Interviewer: What is the starting design, and how does it sit?

Designer: It is a nanobody against a C_GCAxxG_C_C family protein from Ruminococcus. All structures and outcomes here are model predictions, not experimental measurements.

Interviewer: The target sequence is MKENAIKAAEYHKSGLSCSASVLSAFRNEISLDEKQAVLTAMPMAGGRMTKCGAVLAAEYVIRNKYPDDIAEKKVNDFEKKFISMNKSVICRELKGTGTGKVLRSCRGCVMDSAEILSEIIQDNNV

The starting nanobody, numbered sequentially along its chain, is QVQLVESGGGLVQPGRSLRLSCAASGYPLSLYAVAWYRQAPGKQRELVASINILGNTYYADSVKGRFTISRDNGKNTVYLQMNSLKPEDTAVYYCNVKIFDYWGQGTQVTVSS

Here is the predicted structure of the unmutated complex.
């Protein structure tokens, strides 16, 4: 398990939201401090958007680390990998709201998002 | 929810300039990438320009050299300076904070003799 995935899981255990946990673990990749990362992640949390907050935070890092055309490709690759693992990027579906079947725990989504994001960032020389 | 307000549109003659503004209430735009899109009648919305939190910009080929996106964090506003306007630039212009996928009412730009 990559160091930033461990950090993101520990942030989540300490009480940060799914989005804040991922963004805080990767904040240095886009030159945010801790306060900025938490503030930036706040609108992504709590089911305020359709997509999972951990997924949104990972995509935010990609879109602000890479130029637009490269970022769109990497976001697509991120989502494909996440869906292959968890069947969805939709918060309600992952939690099993309405179906009663949890596809992935919130902490699991945090860990998976951070792991995939670490791979994408380290694969700069594809 | 995030609210974005576009302004600065109008009717102008070809070759003239306009400056569009995108203002947000209740949160700092400096923490988000912002893009300008436009939509002409009967066409799909197209990306015109964007600026990310590091200041890197992107421009569609159709506007490169004529349009400039900029950010004023002190006013919590992003601008689109549109020079050498052409009739083909006629559209409703929208600003968007990409991560939110949220759209305002837009501002009409009409370039006509």
């Amino acid at each position: 398990m990559k160091e930033n995935a461990i950090k993101a899981a520990e942030y989540h255990k300490s009480g940060l939201s799914c989005s804040a946990s991922v963004l805080s673990a990767f904040r240095n990749e886009i030159s945010l401090d801790e306060k900025q990362a938490v503030l930036t992640a706040m609108p992504m949390a709590g089911g305020r958007m359709t997509k999972c907050g951990a997924v949104l935070a990972a995509e935010y890092v990609i879109r602000n680390k890479y130029p637009d055309d490269i970022a769109e490709k990497k976001v697509n690759d991120f989502e494909k990998k996440f869906i292959s693992m968890n069947k969805s990027v939709i918060c309600r579906e992952l939690k099993g709201t309405g179906t009663g079947k949890v596809l992935r725990s919130c902490r699991g989504c945090v860990m998976d998002s951070a792991e995939i994001l670490s791979e994408i960032i380290q694969d700069n020389n594809v | 929810q995030v609210q974005l307000v576009e302004s600065g549109g109008g009717l102008v003659q070809p070759g003239r300039s306009l400056r569009l503004s995108c203002a947000a209430s209740g949160y700092p735009l400096s923490l988000y990438a912002v893009a300008w899109y436009r939509q002409a009648p009967g066409k799909q919305r197209e990306l015109v320009a964007s600026i990310n939190i590091l200041g890197n910009t992107y421009y569609a080929d159709s506007v490169k050299g004529r349009f400039t996106i900029s950010r004023d964090n002190g006013k919590n506003t992003v601008y689109l300076q549109m020079n050498s306007l052409k009739p083909e630039d006629t559209a409703v212009y929208y600003c968007n904070v990409k991560i939110f996928d949220y759209w305002g009412q837009g501002t009409q730009v009409t370039v006509s003799s």

Designer: Its loops meet a largely helical surface. In CDR1, Leu31 and Tyr32 lie against the target's Gln36, Leu39, Thr40 and Tyr60. In CDR2, Ile53 touches target Ile30, Leu32 and Asn64, while Ser50 and Tyr58 meet Asp68. In CDR3, Ile99 and Phe100 cover a hydrophobic stretch, and Lys98 forms a salt bridge with target Asp68, close to the like-charged Arg63.

Interviewer: What happens with proline 28 to serine and leucine 54 to lysine?

Designer: Predicted binding is weaker, and the candidate has no reliable pose. Binder Pro28 has no lasting contact, and Leu54 only grazes target Ile30 and Asn64. Added loop flexibility or the new charge could be responsible, but the pair cannot be separated.

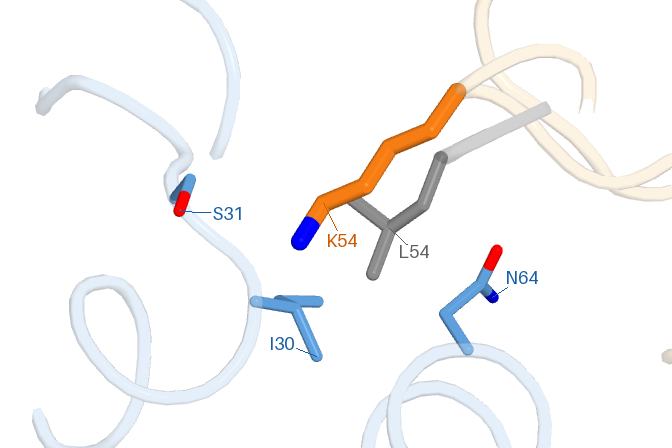
Leucine 54 to lysine near target Ile30, Ser31 and Asn64, with the old side chain gray, the new one orange and target residues blue. Here and below, any dashes link polar atoms that lie close in one sampled model; the description keeps to bonds found in a majority of the models.

Interviewer: And leucine 31 to isoleucine with tyrosine 58 to leucine?

Designer: This candidate underperforms in silico. Binder Leu31 rests on target Gln36 and Leu39, its backbone hydrogen bonding to Tyr60, and Tyr58 rests on Asp68. With both replaced, the model cannot place the nanobody confidently, and either mutation might be the cause.

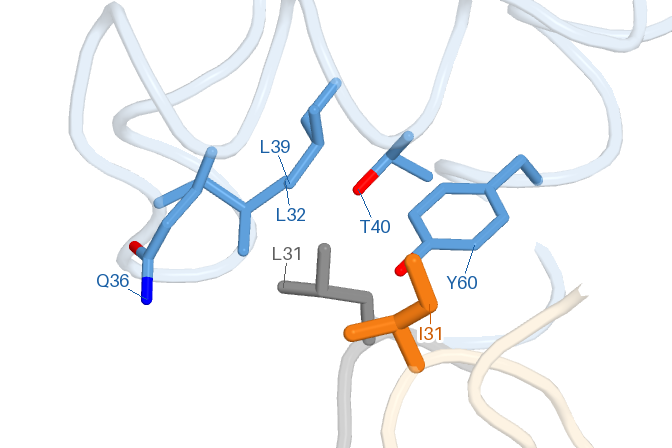
Leucine 31 to isoleucine beside target Leu32, Gln36, Leu39, Thr40 and Tyr60.

Interviewer: How about isoleucine 53 to threonine with isoleucine 99 to valine?

Designer: Predicted binding is weaker, with an uncertain pose. Both mutations trim hydrophobic side chains: binder Ile53 against target Ile30 and Leu32, and Ile99 against Leu56 and Tyr60. Lost packing is a plausible explanation.

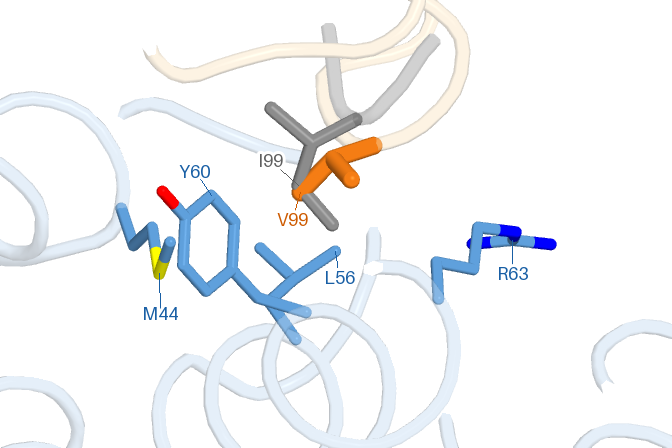
Isoleucine 99 to valine beside target Met44, Leu56, Tyr60 and Arg63.

Interviewer: What about isoleucine 99 to valine alone?

Designer: It underperforms in silico, again without a dependable pose. Valine is one carbon smaller, so it may fill the space by target Leu56 and Tyr60 less well. The starting sequence remains the working design.

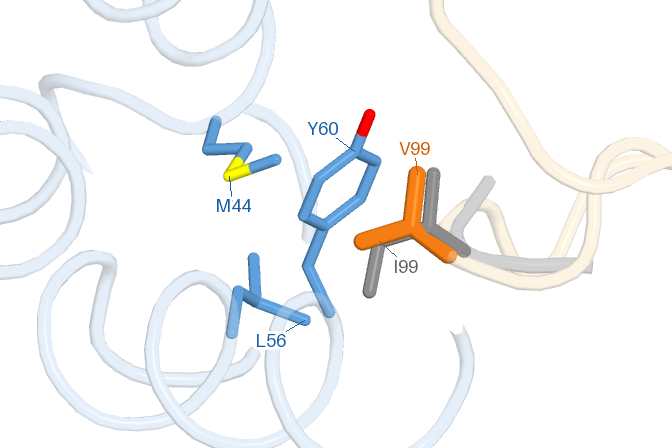
Isoleucine 99 to valine beside target Met44, Leu56 and Tyr60.

Interviewer: What comes of alanine 33 to leucine with leucine 54 to valine?

Designer: Predicted binding is stronger, and this becomes the working design. Binder position 33 now brushes target Arg63 as well as Asn64, while position 54 still grazes Ile30 and Asn64. More changes nearby: binder Pro28 reaches target Leu39, Ile53 reaches Tyr60, and Asn52 hydrogen bonds to the Arg63 backbone. The loops may sit better, though neither mutation can take sole credit.

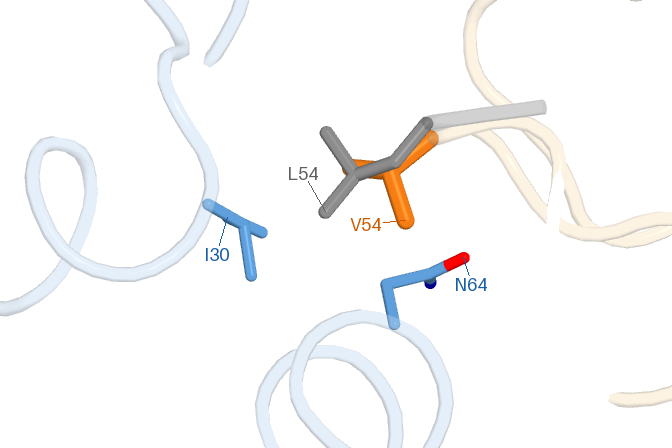
Leucine 54 to valine near target Ile30 and Asn64.

Interviewer: And serine 50 to glycine?

Designer: Predicted binding is much weaker, and no convincing pose emerges. Binder Ser50 now only skims target Asp68, which hardly explains so large a loss. Glycine may loosen the base of CDR2.

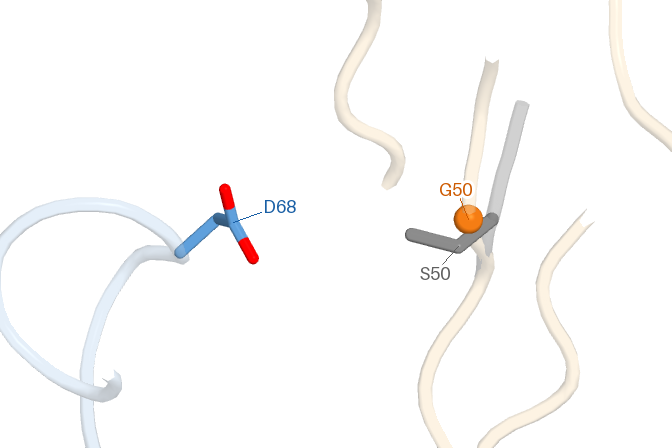
Serine 50 to glycine near target Asp68.

Interviewer: What does aspartate 101 to phenylalanine do?

Designer: Predicted binding is essentially unchanged, so the working design stays. Binder Asp101 lightly touches target Met49, and the phenylalanine finds no stable contact. A hydrophobic ring presumably needs a surface within reach to help.

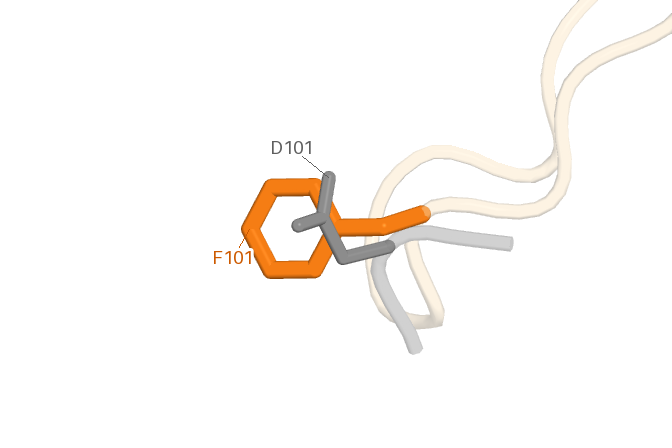
Aspartate 101 to phenylalanine, with no target residue close enough to be drawn.

Interviewer: And phenylalanine 100 to histidine?

Designer: The candidate underperforms badly in silico, with no trustworthy pose. Binder Phe100 lies on target Pro43, Met44 and Met49. That nonpolar patch probably offers histidine's polar ring little in exchange for the water it must shed.

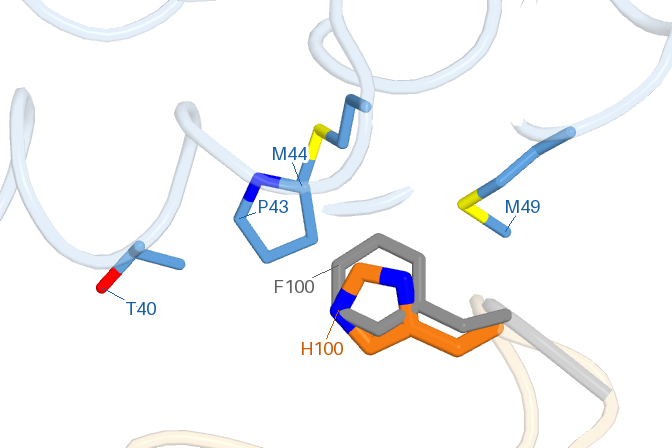
Phenylalanine 100 to histidine beside target Thr40, Pro43, Met44 and Met49.

Interviewer: How does asparagine 56 to leucine with isoleucine 99 to alanine fare?

Designer: Predicted binding is weaker. Binder Leu56 presses on target Tyr66 and Pro67, which the asparagine only brushes, and Asn52 gains a hydrogen bond to the target's Asn64 backbone. But Ala99 gives up target Leu56 and Tyr60 and merely skims Met49. Given the valine result, I suspect that loss outweighs the gains.

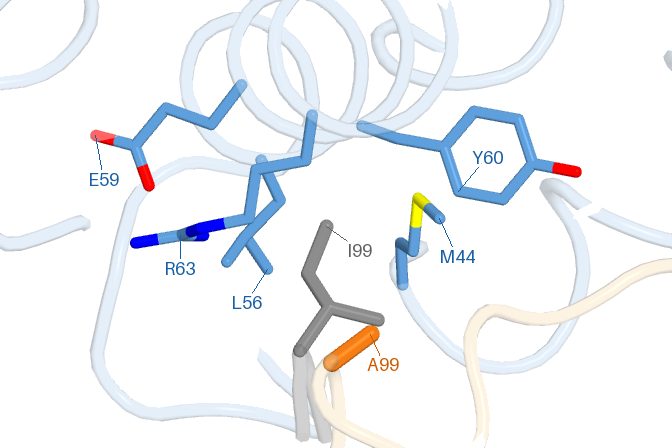
Isoleucine 99 to alanine beside target Met44, Leu56, Glu59, Tyr60 and Arg63.

Interviewer: What about phenylalanine 100 to leucine?

Designer: It outperforms the working design in silico and replaces it. Binder Leu100 keeps target Pro43 but leaves Met44 and Met49, while Leu33 settles against Arg63. Leucine stays nonpolar, unlike histidine, and its smaller size may let neighbouring residues seat better.

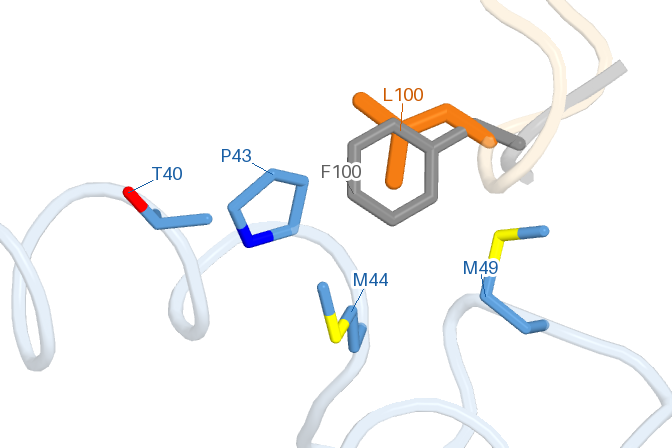
Phenylalanine 100 to leucine beside target Thr40, Pro43, Met44 and Met49.

Interviewer: And leucine 33 to tyrosine with isoleucine 99 to leucine?

Designer: Predicted binding is far weaker, and the pose becomes uncertain. Binder Leu33 sits against target Arg63, and Ile99 against Met44, Leu56 and Tyr60. Tyrosine could crowd its site or leucine could fit poorly; this candidate cannot tell us which.

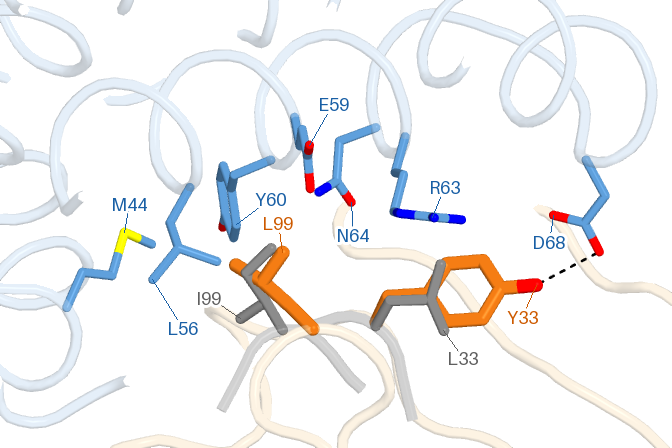
Isoleucine 99 to leucine and leucine 33 to tyrosine among target Met44, Leu56, Glu59, Tyr60, Arg63, Asn64 and Asp68.

Interviewer: What happens with valine 54 to alanine?

Designer: The candidate performs about the same in silico, and valine is kept. Binder Val54 grazes target Ile30 and Asn64, and alanine grazes only Asn64. Such marginal contact apparently contributes little.

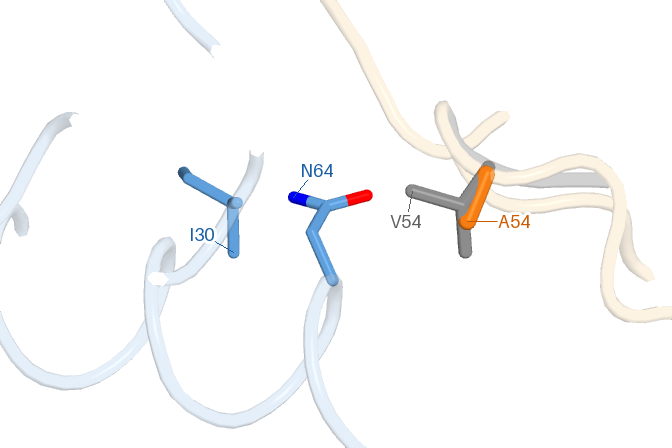
Valine 54 to alanine near target Ile30 and Asn64.

Interviewer: And isoleucine 99 to leucine by itself?

Designer: Predicted binding is much weaker. Leucine still touches target Met44, Leu56 and Tyr60, so the contacts do not explain it. Alongside valine and alanine, it suggests this position needs both isoleucine's size and its branching near the backbone.

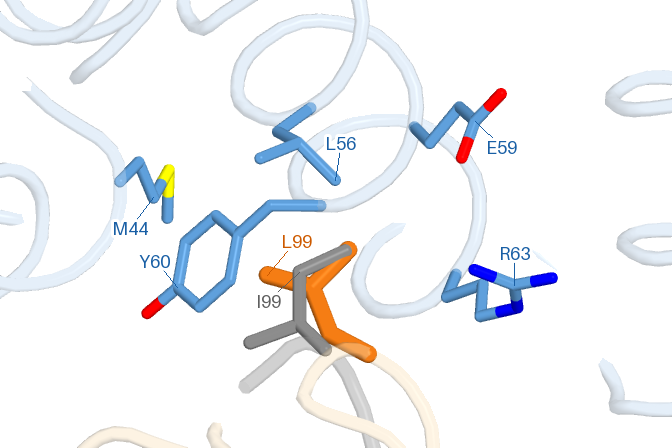
Isoleucine 99 to leucine beside target Met44, Leu56, Glu59, Tyr60 and Arg63.

Interviewer: How about tyrosine 27 to methionine?

Designer: This candidate outperforms in silico and becomes the working design. Binder Tyr27 lies on target Leu39 and Pro43, whereas methionine has no persistent contact. Removing the ring might relieve crowding, but the contacts alone do not account for the gain.

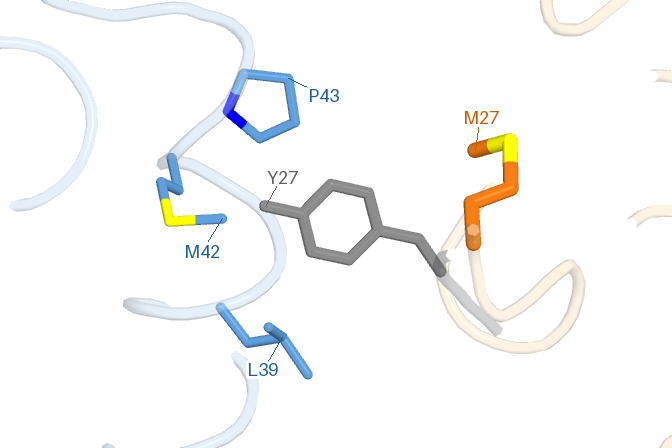
Tyrosine 27 to methionine near target Leu39, Met42 and Pro43.

Interviewer: And leucine 31 to tryptophan?

Designer: It underperforms by a wide margin in silico, without a credible pose. Binder Leu31 fits against target Gln36 and Leu39. The much larger ring may not fit there, and could pull the backbone away from its hydrogen bond to Tyr60.

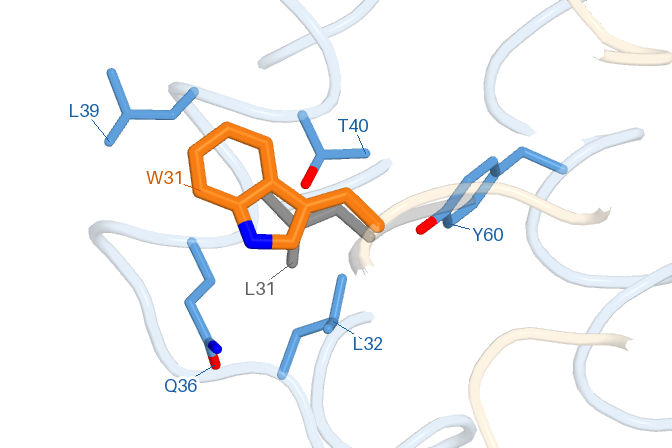
Leucine 31 to tryptophan beside target Leu32, Gln36, Leu39, Thr40 and Tyr60.

Interviewer: What does isoleucine 53 to methionine give?

Designer: Much weaker predicted binding, with no settled pose. Binder Ile53 nestles among target Ile30, Leu32, Tyr60 and Asn64, with a backbone hydrogen bond to Asn64. Methionine is hydrophobic too, but longer and more flexible, so shape probably matters here.

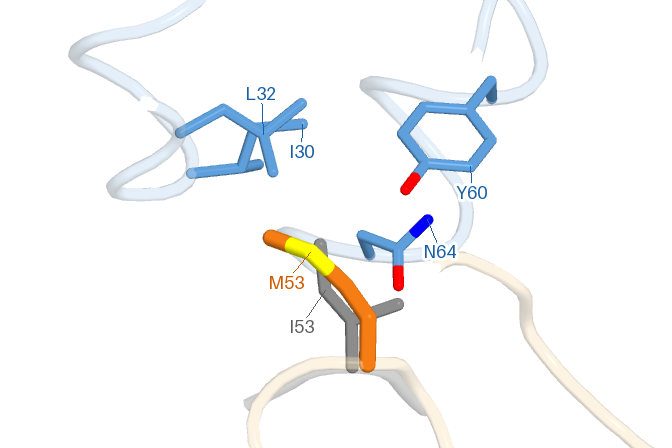
Isoleucine 53 to methionine beside target Ile30, Leu32, Tyr60 and Asn64.

Interviewer: And asparagine 52 to tyrosine?

Designer: Predicted binding is far weaker, and the model cannot dock it confidently. Binder Asn52 lies against target Asn64 and hydrogen bonds to its backbone. A bulky ring is unlikely to reproduce that short-range bond.

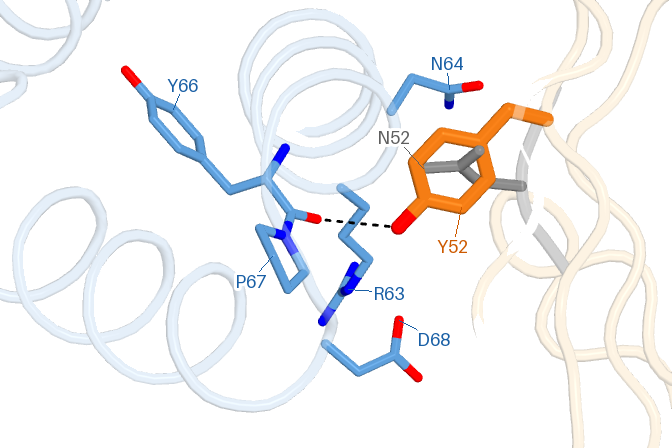
Asparagine 52 to tyrosine beside target Arg63, Asn64, Tyr66, Pro67 and Asp68.

Interviewer: Which design is best overall?

Designer: The working design, carrying tyrosine 27 to methionine, alanine 33 to leucine, leucine 54 to valine and phenylalanine 100 to leucine. Its predicted binding is far stronger than the start's, and its interface is modelled confidently.

Its sequence is QVQLVESGGGLVQPGRSLRLSCAASGMPLSLYLVAWYRQAPGKQRELVASINIVGNTYYADSVKGRFTISRDNGKNTVYLQMNSLKPEDTAVYYCNVKILDYWGQGTQVTVSS

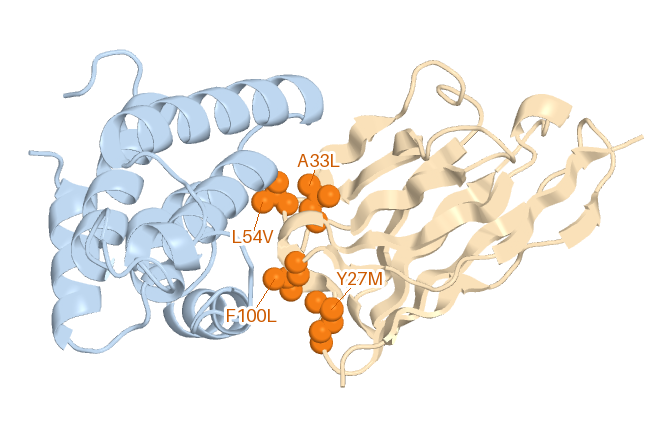
The whole final complex, with the target pale blue, the binder pale orange and side chains that differ from the start as orange spheres.

Interviewer: So what does this target want from a binder?

Designer: The predictions favor closely fitted aliphatic side chains around target Tyr60. That means binder Ile99 against Met44, Leu56, Glu59 and Tyr60; Ile53 against Ile30, Leu32, Tyr60 and Asn64; Leu31 against Gln36 and Leu39; and Leu100 on Pro43.

Polar contacts complete the modelled interface. Binder Asn52 and Tyr32 hydrogen bond to the backbones of target Asn64 and Thr40, Tyr58 rests on Asp68, and Lys98 now pairs with Glu72, still close to Arg63.

On the binder, the predictions favor methionine over tyrosine at 27 and tolerate alanine at 54 or phenylalanine at 101. They disfavor large rings at 31 and 52, glycine at 50, a polar ring at 100, and even conservative replacements at 53 and 99.